Client: My eye goes to a phenylalanine on a target helix, where the binder's first two helices meet it. The target is a HEAT repeat-containing protein from Pseudomonas, possibly just one domain: MDILHISDKSLTELEQLFACNIEDDDFYDVMAFNIERSKPGYWLEHINSLDPMRQRAATFGLGLSKAPRKQLTQALMALAESQNERIASQAVDSLRRLNVRRAKALVKRLMQHTSTYVRGAAIRFMAFALESEAIPVIAPCLHDSDPIVRQNAIDELSELGGDQVIALIPP

The starting design is an 84-residue minibinder: MKFIEMVLAEAEEAIKEGNKEDALERLKQLLDKVSSFPESEARRKAKELIRLVEEGDPEALEKLEEAREVAEREYREYKAFYGQ

Folding the sequences together gives this model.
């Protein structure tokens, strides 16, 4: 399917494509974005009727929505508490994209989540929301048991504090 | 990579049309998407593109192609690392 012409499709056509069973998460990201762009607030109304895979994509779409911020914030903060780790992780990234600073306390708690996906997203959020003040909050994540979480911490600290902070990190 | 391909294509078209506002919106979406990659070069390239478009620098189109290549490489590594 030629993705470069997707912006020309009607909402009905996008809905039909979104319903197709394609084993490609990135395809669903494109459909969810274009549906929400076509009708802001679409996912606020429809996300709860979706299967978990499509719920994750709709959560991605909410992060790029022009719907009212209060409603987006409420929905995304609830989705960040999902028992599905991929939905929760996506919601934290979407809160970051919308610059939802009031989610700081929630996301700081999620830095202790059992899921590596959720902890990684929380690190990215805190780096964005706290800027240089994130350094002491993220630095403990350099000792996370998971190498992916440690790598996320290294990358965010490099962007925030420069090479001097990174040089103190054990290999 | 379909989302990244879409936003880069839309950004390229917006740059060619002189639509700075649309170009910047798409490049910020690119930046947000690649910021979840474990590598940081795509992030830096996206930031450079945003600056070039803000400045009206004609080099933006050439640098857009460089950013696509880096983002594609990091996306493949991301899928291999996380999404097995």
């Amino acid at each position: 399917m030629d993705i470069l012409h997707i912006s020309d499709k009607s909402l009905t056509e996008l809905e039909q494509l979104f319903a197709c069973n394609i084993e490609d998460d990135d395809f669903y990201d494109v459909m969810a974005f274009n549906i929400e762009r076509s009708k802001p607030g679409y996912w606020l109304e429809h996300i709860n009727s979706l299967d978990p895979m499509r719920q994750r994509a709709a959560t991605f779409g909410l992060g790029l929505s022009k719907a009212p911020r209060k409603q987006l914030t409420q929905a995304l903060m609830a989705l960040a508490e999902s028992q599905n780790e991929r939905i929760a992780s996506q919601a934290v990234d979407s809160l970051r994209r919308l610059n939802v600073r009031r989610a700081k306390a929630l996301v700081k708690r999620l830095m202790q989540h059992t899921s590596t996906y959720v902890r990684g997203a929380a690190i990215r959020f805190m780096a964005f929301a706290l800027e240089s003040e994130a350094i002491p909050v993220i630095a403990p994540c350099l000792h996370d048991s998971d190498p992916i979480v440690r790598q996320n911490a290294i990358d965010e600290l490099s962007e925030l504090g420069g090479d001097q902070v990174i040089a103190l990190i054990p290999p | 990579m379909k989302f990244i391909e879409m936003v880069l294509a839309e950004a390229e078209e917006a740059i060619k049309e002189g639509n700075k506002e649309d170009a910047l919106e798409r490049l910020k979406q690119l930046l947000d998407k690649v910021s979840s990659f474990p590598e940081s070069e795509a992030r830096r390239k996206a930031k450079e593109l945003i600056r070039l478009v803000e400045e009206g620098d004609p080099e933006a189109l050439e640098k857009l192609e460089e950013a696509r290549e880096v983002a594609e490489r990091e996306y493949r590594e991301y899928k291999a690392f996380y999404g097995q």

Consultant: That is target Phe33, part of a hydrophobic patch bordered by charged residues. All structures and outcomes here are computed, with a prediction model's interface score standing in for any assay. Each variant is compared with the reference, the best design so far.

Client: What about E5L/M6Y/S40Q? Binder Met6 rests on target Ile6 and Phe33, Glu5 grazes target Ile3, and Ser40 has no regular partner.

Consultant: It ranks far lower, with no reliable placement on the target. Tyrosine may crowd the space that flexible methionine fits, but the mutations are not separated.

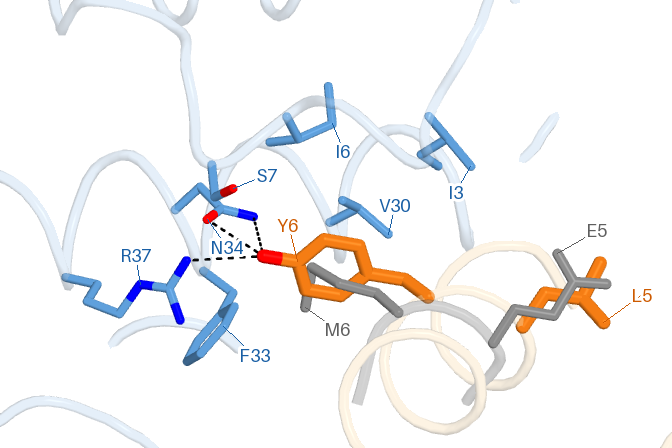
M6Y and E5L near target Ile3, Ile6 and Phe33, with old side chains gray, new ones orange and target residues blue. In every panel, a dashed line is a polar contact in that particular model; the discussion ignores those that don't recur across predictions.

Client: And A9S/D32R/S40A? Binder Asp32 pairs with target Arg96 and lies against Arg97, Ala9 brushes target Leu4, and Ser40 is unengaged.

Consultant: Predicted affinity decreases sharply, and the docking becomes uncertain. Putting an arginine beside two target arginines plausibly causes repulsion.

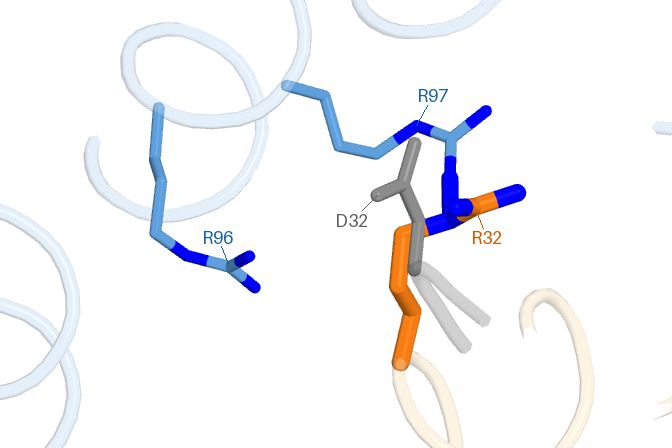
D32R beside target Arg96 and Arg97.

Client: How does E10F/F37L/Y75L fare? Binder Glu10 forms a salt bridge with target Arg37, Tyr75 skims target Asp26, and Phe37 holds no lasting contact.

Consultant: It is far inferior by the score. No dependable complex emerges, so contacts cannot identify the responsible mutation.

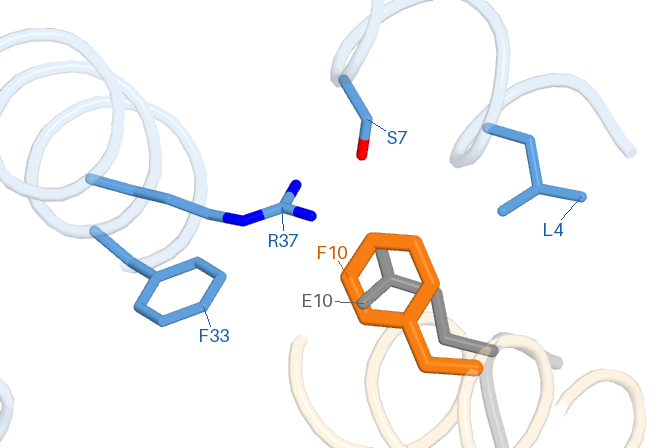
E10F near target Leu4, Ser7, Phe33 and Arg37.

Client: What about F37M alone, at that loop position without a partner?

Consultant: It ranks higher and becomes the reference. Methionine finds no partner either, and binder Phe81 leaves target Ile148. The contacts don't explain the gain, though the loop may settle differently.

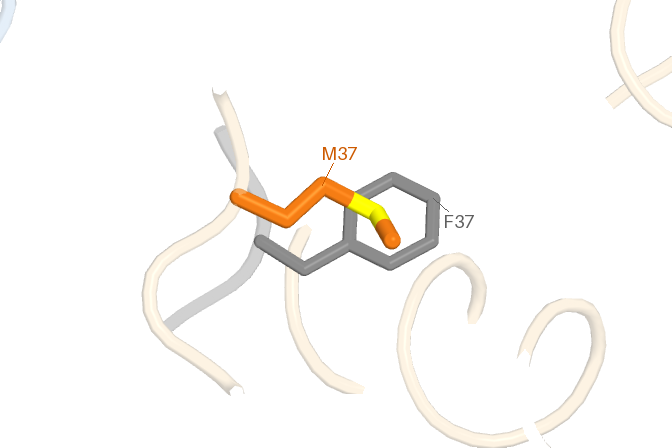
F37M, with no target residue close enough to draw.

Client: Take K2L/F81Y. Binder Lys2 touches target Ile3 and pairs with Asp24, while Phe81 now has no firm contact.

Consultant: Predicted affinity increases, and both mutations carry forward. Leu2 lies against target Phe27, while Tyr81 has no consistent partner here. Hydrophobic packing may be worth more than the exposed salt bridge, though neither mutation is isolated.

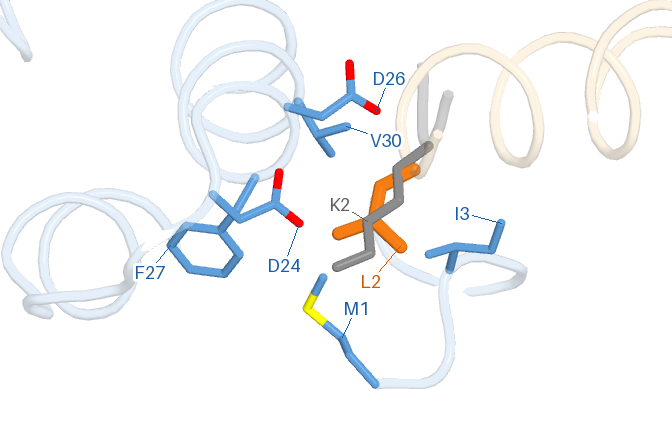
K2L among target Ile3, Asp24, Phe27 and Val30.

Client: And L2I/F3N/Q29I? Binder Leu2 meets target Phe27, Phe3 nestles against target Phe33, Phe60 and Leu64, and Gln29 grazes target Phe33 and Leu64.

Consultant: This ranks much lower and yields no trustworthy binding mode. I suspect the small, polar asparagine, which cannot fill the hydrophobic patch as a ring does.

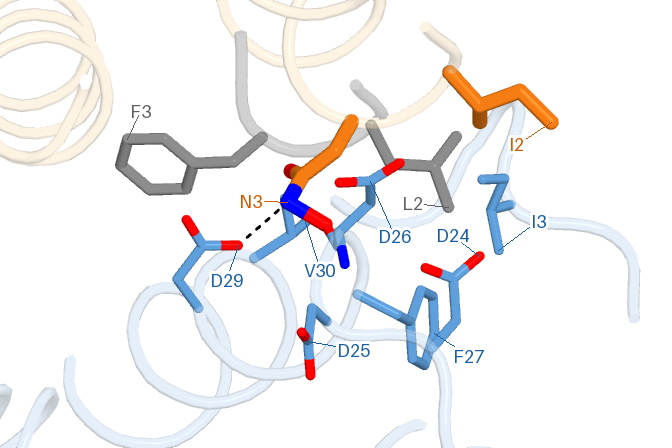
F3N and L2I near target Asp26, Phe27 and Val30.

Client: What of E10Q/A67V/E77A? Binder Glu10 pairs with target Arg37, while Ala67 and Glu77 lack stable contacts.

Consultant: It is superior by the score and becomes the reference. Gln10 only brushes target Ile3, Leu4, Ile6 and Ser7, and the other two remain unengaged. Binder Leu2, Asp32 and Lys33 gain packing on target Val30, Leu64 and Phe60, respectively. The salt bridges to target Arg37, Lys66 and Arg96 disappear, so closer packing may outweigh them.

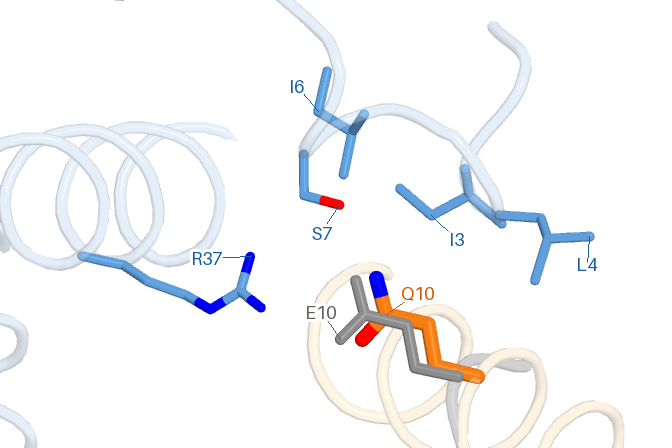
E10Q near target Ile3, Leu4, Ile6, Ser7 and Arg37.

Client: How about K28R/P38G/K63M? Binder Pro38 sits on target Ile148 and Asn152, and neither lysine keeps a target contact.

Consultant: Predicted affinity decreases steeply. Gly38 only skims target Gln151 and Asn152, Arg28 grazes target Arg97, and Met63 stays unengaged. Glycine probably removes both proline's packing surface and its restraint on the loop.

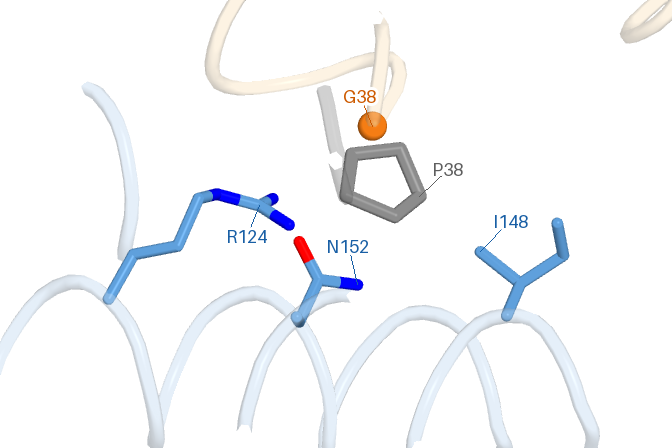
P38G near target Arg124, Ile148 and Asn152.

Client: Consider L2R/P38L/Y82F. Binder Leu2 now contacts target Met1, Ile3, Asp26, Phe27 and Val30. Pro38 is as before, and Tyr82 hydrogen-bonds to target Thr116 while resting on Tyr117 and Ile148.

Consultant: By the score, it is greatly inferior. Arg2 pairs with target Asp24 but loses Met1 and Val30. Leu38 keeps only target Ile148, and Phe82, lacking the hydroxyl, only Tyr117. The new salt bridges apparently cannot repay these scattered losses.

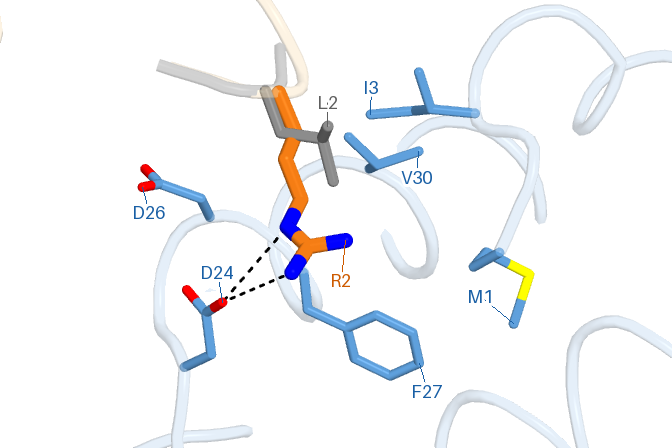
L2R near target Ile3, Asp24, Asp26 and Phe27.

Client: And L30A/K63V? Neither binder residue has a persistent target contact.

Consultant: It ranks lower. The replacements make none either, yet binder Asp32, Ser36 and Tyr81 lose their respective contacts with target Leu64, Asp93 and Asp146. That suggests an indirect effect through the binder's shape.

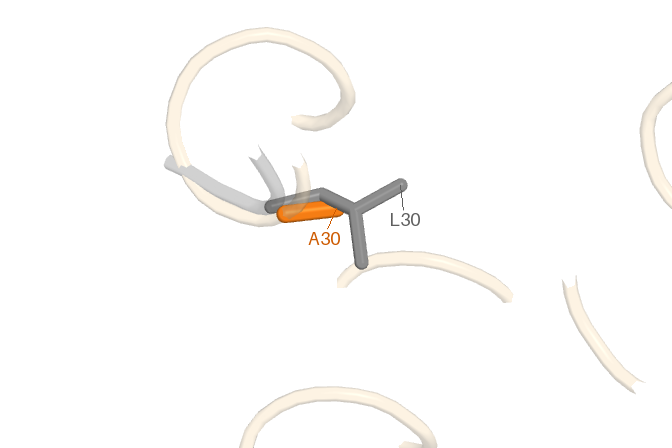
L30A, with no target residue within drawing range.

Client: What does E39A do? Binder Glu39 lightly touches target Gln151 and Asp155.

Consultant: Predicted affinity is essentially unchanged, so the reference stays. Ala39 still grazes target Asp155. Binder Ser40 loses its hydrogen bonds to that residue, while Ser35 gains one to target Arg96, so the shifts may cancel.

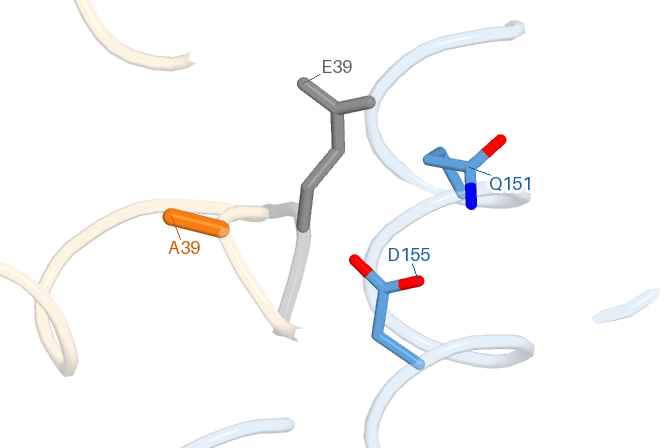
E39A beside target Gln151 and Asp155.

Client: What about S36N/R43K/Q84R? Binder Ser36 touches target Asp93 and hydrogen-bonds to Arg96 and, through backbone, Arg124. Arg43 pairs with target Glu156, and Gln84 brushes target Asp25, Arg86 and Tyr117.

Consultant: The variant ranks far lower. Asn36 hydrogen-bonds to target Asp93, Arg96 and Arg97, Lys43 keeps the salt bridge, and Arg84 leans on target Tyr117. However, binder Pro38 loses its packing, so the larger asparagine may displace the neighboring loop.

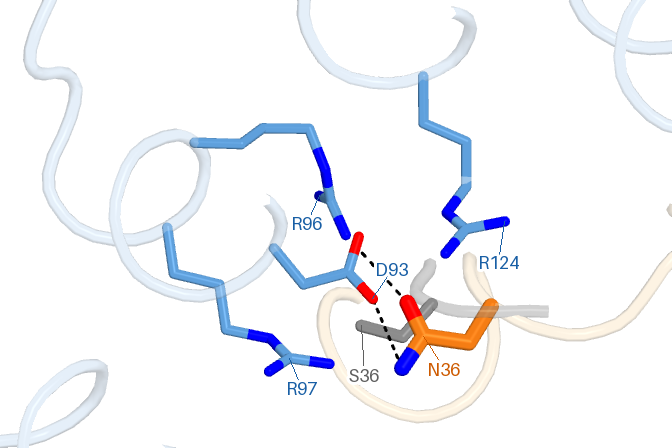
S36N among target Asp93, Arg96, Arg97 and Arg124.

Client: And K33A/P38V? Binder Lys33 bridges target Asp26 and Asp29 and lies along Phe60, while Pro38 meets target Ile148 and Asn152.

Consultant: There is a large decrease in predicted affinity. Ala33 merely grazes target Arg97, and Val38 touches target Ile148 and Gln151. Alanine supplies neither lysine's charge nor its long hydrocarbon stem, a likely cost, though losing proline may also contribute.

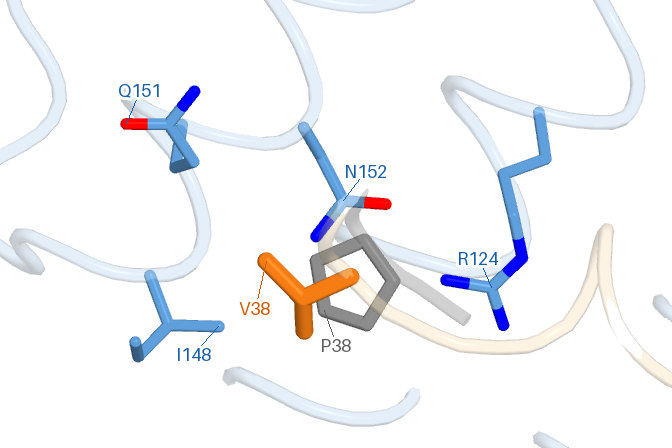
P38V near target Ile148, Gln151 and Asn152.

Client: How does Q29L compare? Binder Gln29 rests on target Phe33.

Consultant: It ranks about level, and the reference holds. Leu29 keeps target Phe33 and adds Leu64, but binder Phe3 loses that same leucine. One contact seems simply to replace another.

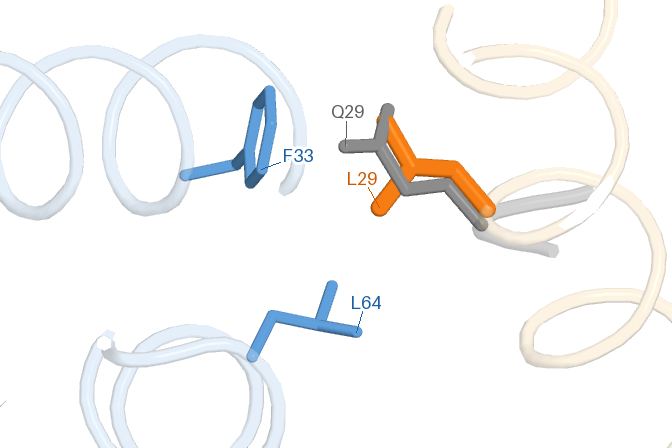
Q29L beside target Phe33 and Leu64.

Client: What about L30A by itself, given that binder Leu30 has no regular target partner?

Consultant: It is inferior by the score. Ala30 stays unengaged, while binder Asp32, Lys33 and Ser36 lose their respective contacts with target Leu64, Asp26 and Asp93. This mutation alone is enough for a decline, probably because leucine supports the second helix from within.

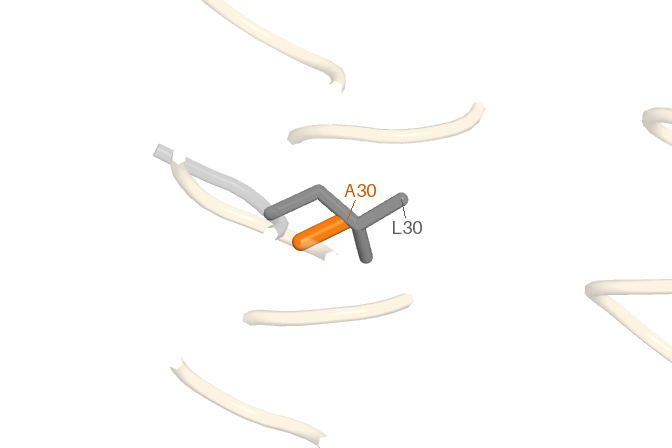
L30A, shown without target residues because none is near enough.

Client: Take M1R/L2Q/F3V. Binder Met1 skims target Asp26, and Leu2 and Phe3 both make backbone hydrogen bonds to it. Together they cover the target patch including Phe27, Val30, Phe33 and Phe60.

Consultant: Predicted affinity decreases drastically, and no convincing arrangement remains. Polar glutamine and short valine likely leave the patch poorly covered.

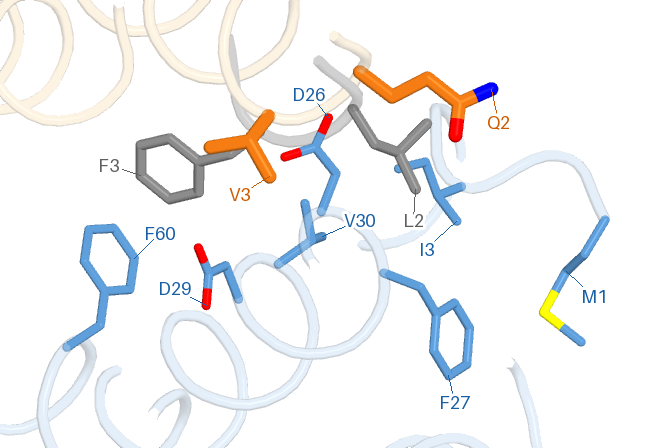
F3V and L2Q near target Asp26, Phe27, Val30 and Phe60.

Client: And Q29W/K33N/R44Y? Binder Gln29 touches target Phe33, Lys33 engages target Asp26, Asp29 and Phe60, and Arg44 pairs with target Glu159.

Consultant: It ranks much lower, with the binder's position unresolved. Two positive charges facing acidic residues are gone, and tryptophan may be too bulky where glutamine and leucine both fit.

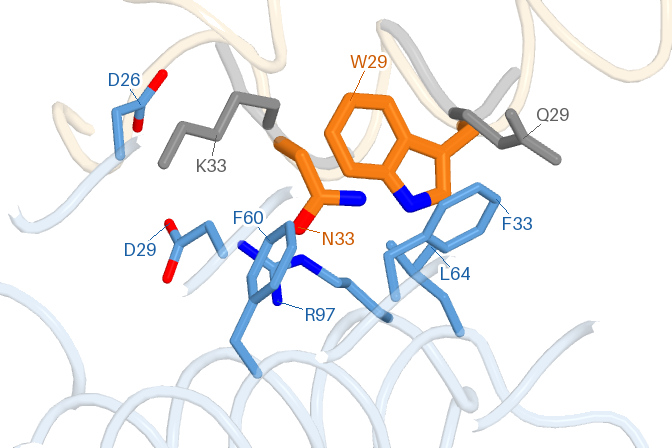
K33N and Q29W laid onto the earlier design's pose, near target Asp26, Asp29, Phe33 and Phe60.

Client: What about D32N? Binder Asp32 lies against target Leu64 and Arg97.

Consultant: It is far inferior by the score. Asn32 keeps only target Arg97, and binder Leu2, Ser36 and Pro38 also lose packing. The side chains are similar in shape, so negative charge near the target's arginines probably matters even without a steady salt bridge.

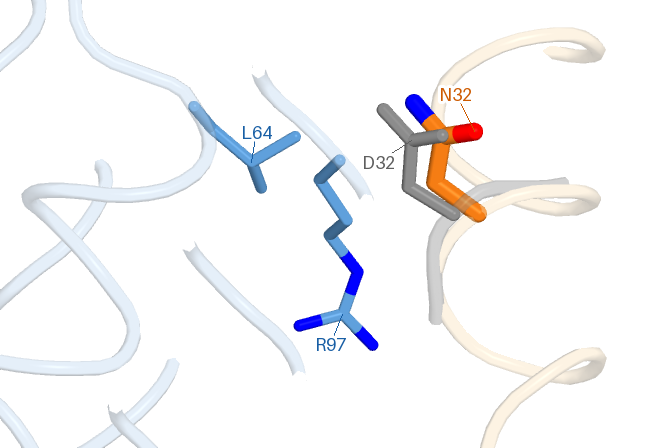
D32N beside target Leu64 and Arg97.

Client: Which design comes out best, then?

Consultant: The one carrying K2L/E10Q/F37M/A67V/E77A/F81Y. It ranks far higher than the start, with a confidently predicted interface: MLFIEMVLAQAEEAIKEGNKEDALERLKQLLDKVSSMPESEARRKAKELIRLVEEGDPEALEKLEEVREVAEREYRAYKAYYGQ

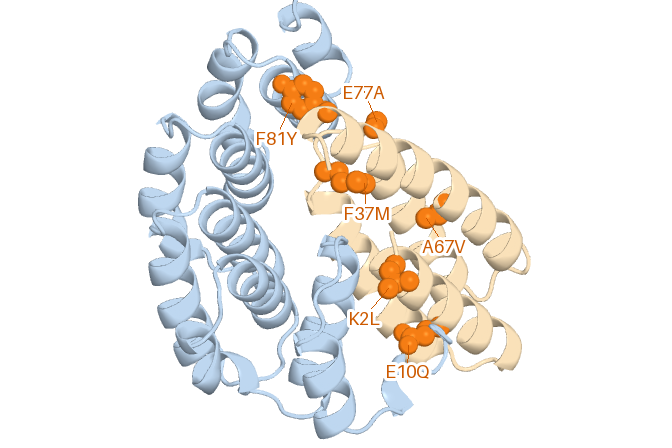
The final complex, with the target pale blue, the binder pale orange and side chains that differ from the start as orange spheres.

Client: What does this target want from a binder?

Consultant: The predictions favor hydrophobic cover from binder Leu2, Phe3 and Met6 across target Ile3, Phe27, Val30, Phe33, Phe60 and Leu64. Beside that, they favor an acid at binder position 32 near target Arg96 and Arg97, and a long basic side chain at 33 for target Asp26 and Asp29.

Farther along, the preferred design places small, polar Ser36 by target Asp93 and Arg96, rigid Pro38 on target Ile148 and Asn152, and Arg43 and Arg44 opposite target Glu156 and Glu159. Binder Tyr81 and Tyr82 pack around target Ile148 and hydrogen-bond to target Asp146 and Thr116. Most of these preferences are inferred from contacts and combined mutations. Single mutations support Asp32, Met37 and Leu30, the latter two without steady target contact, and show some freedom at 29 and 39.

The predictions argue against neutralizing Asp32, trimming Leu30 and, less certainly, shrinking Phe3 or replacing Pro38 or Lys33. They also discourage chasing salt bridges at the expense of packing, since binder Lys47 gains one with target Glu159 in several lower-ranking variants.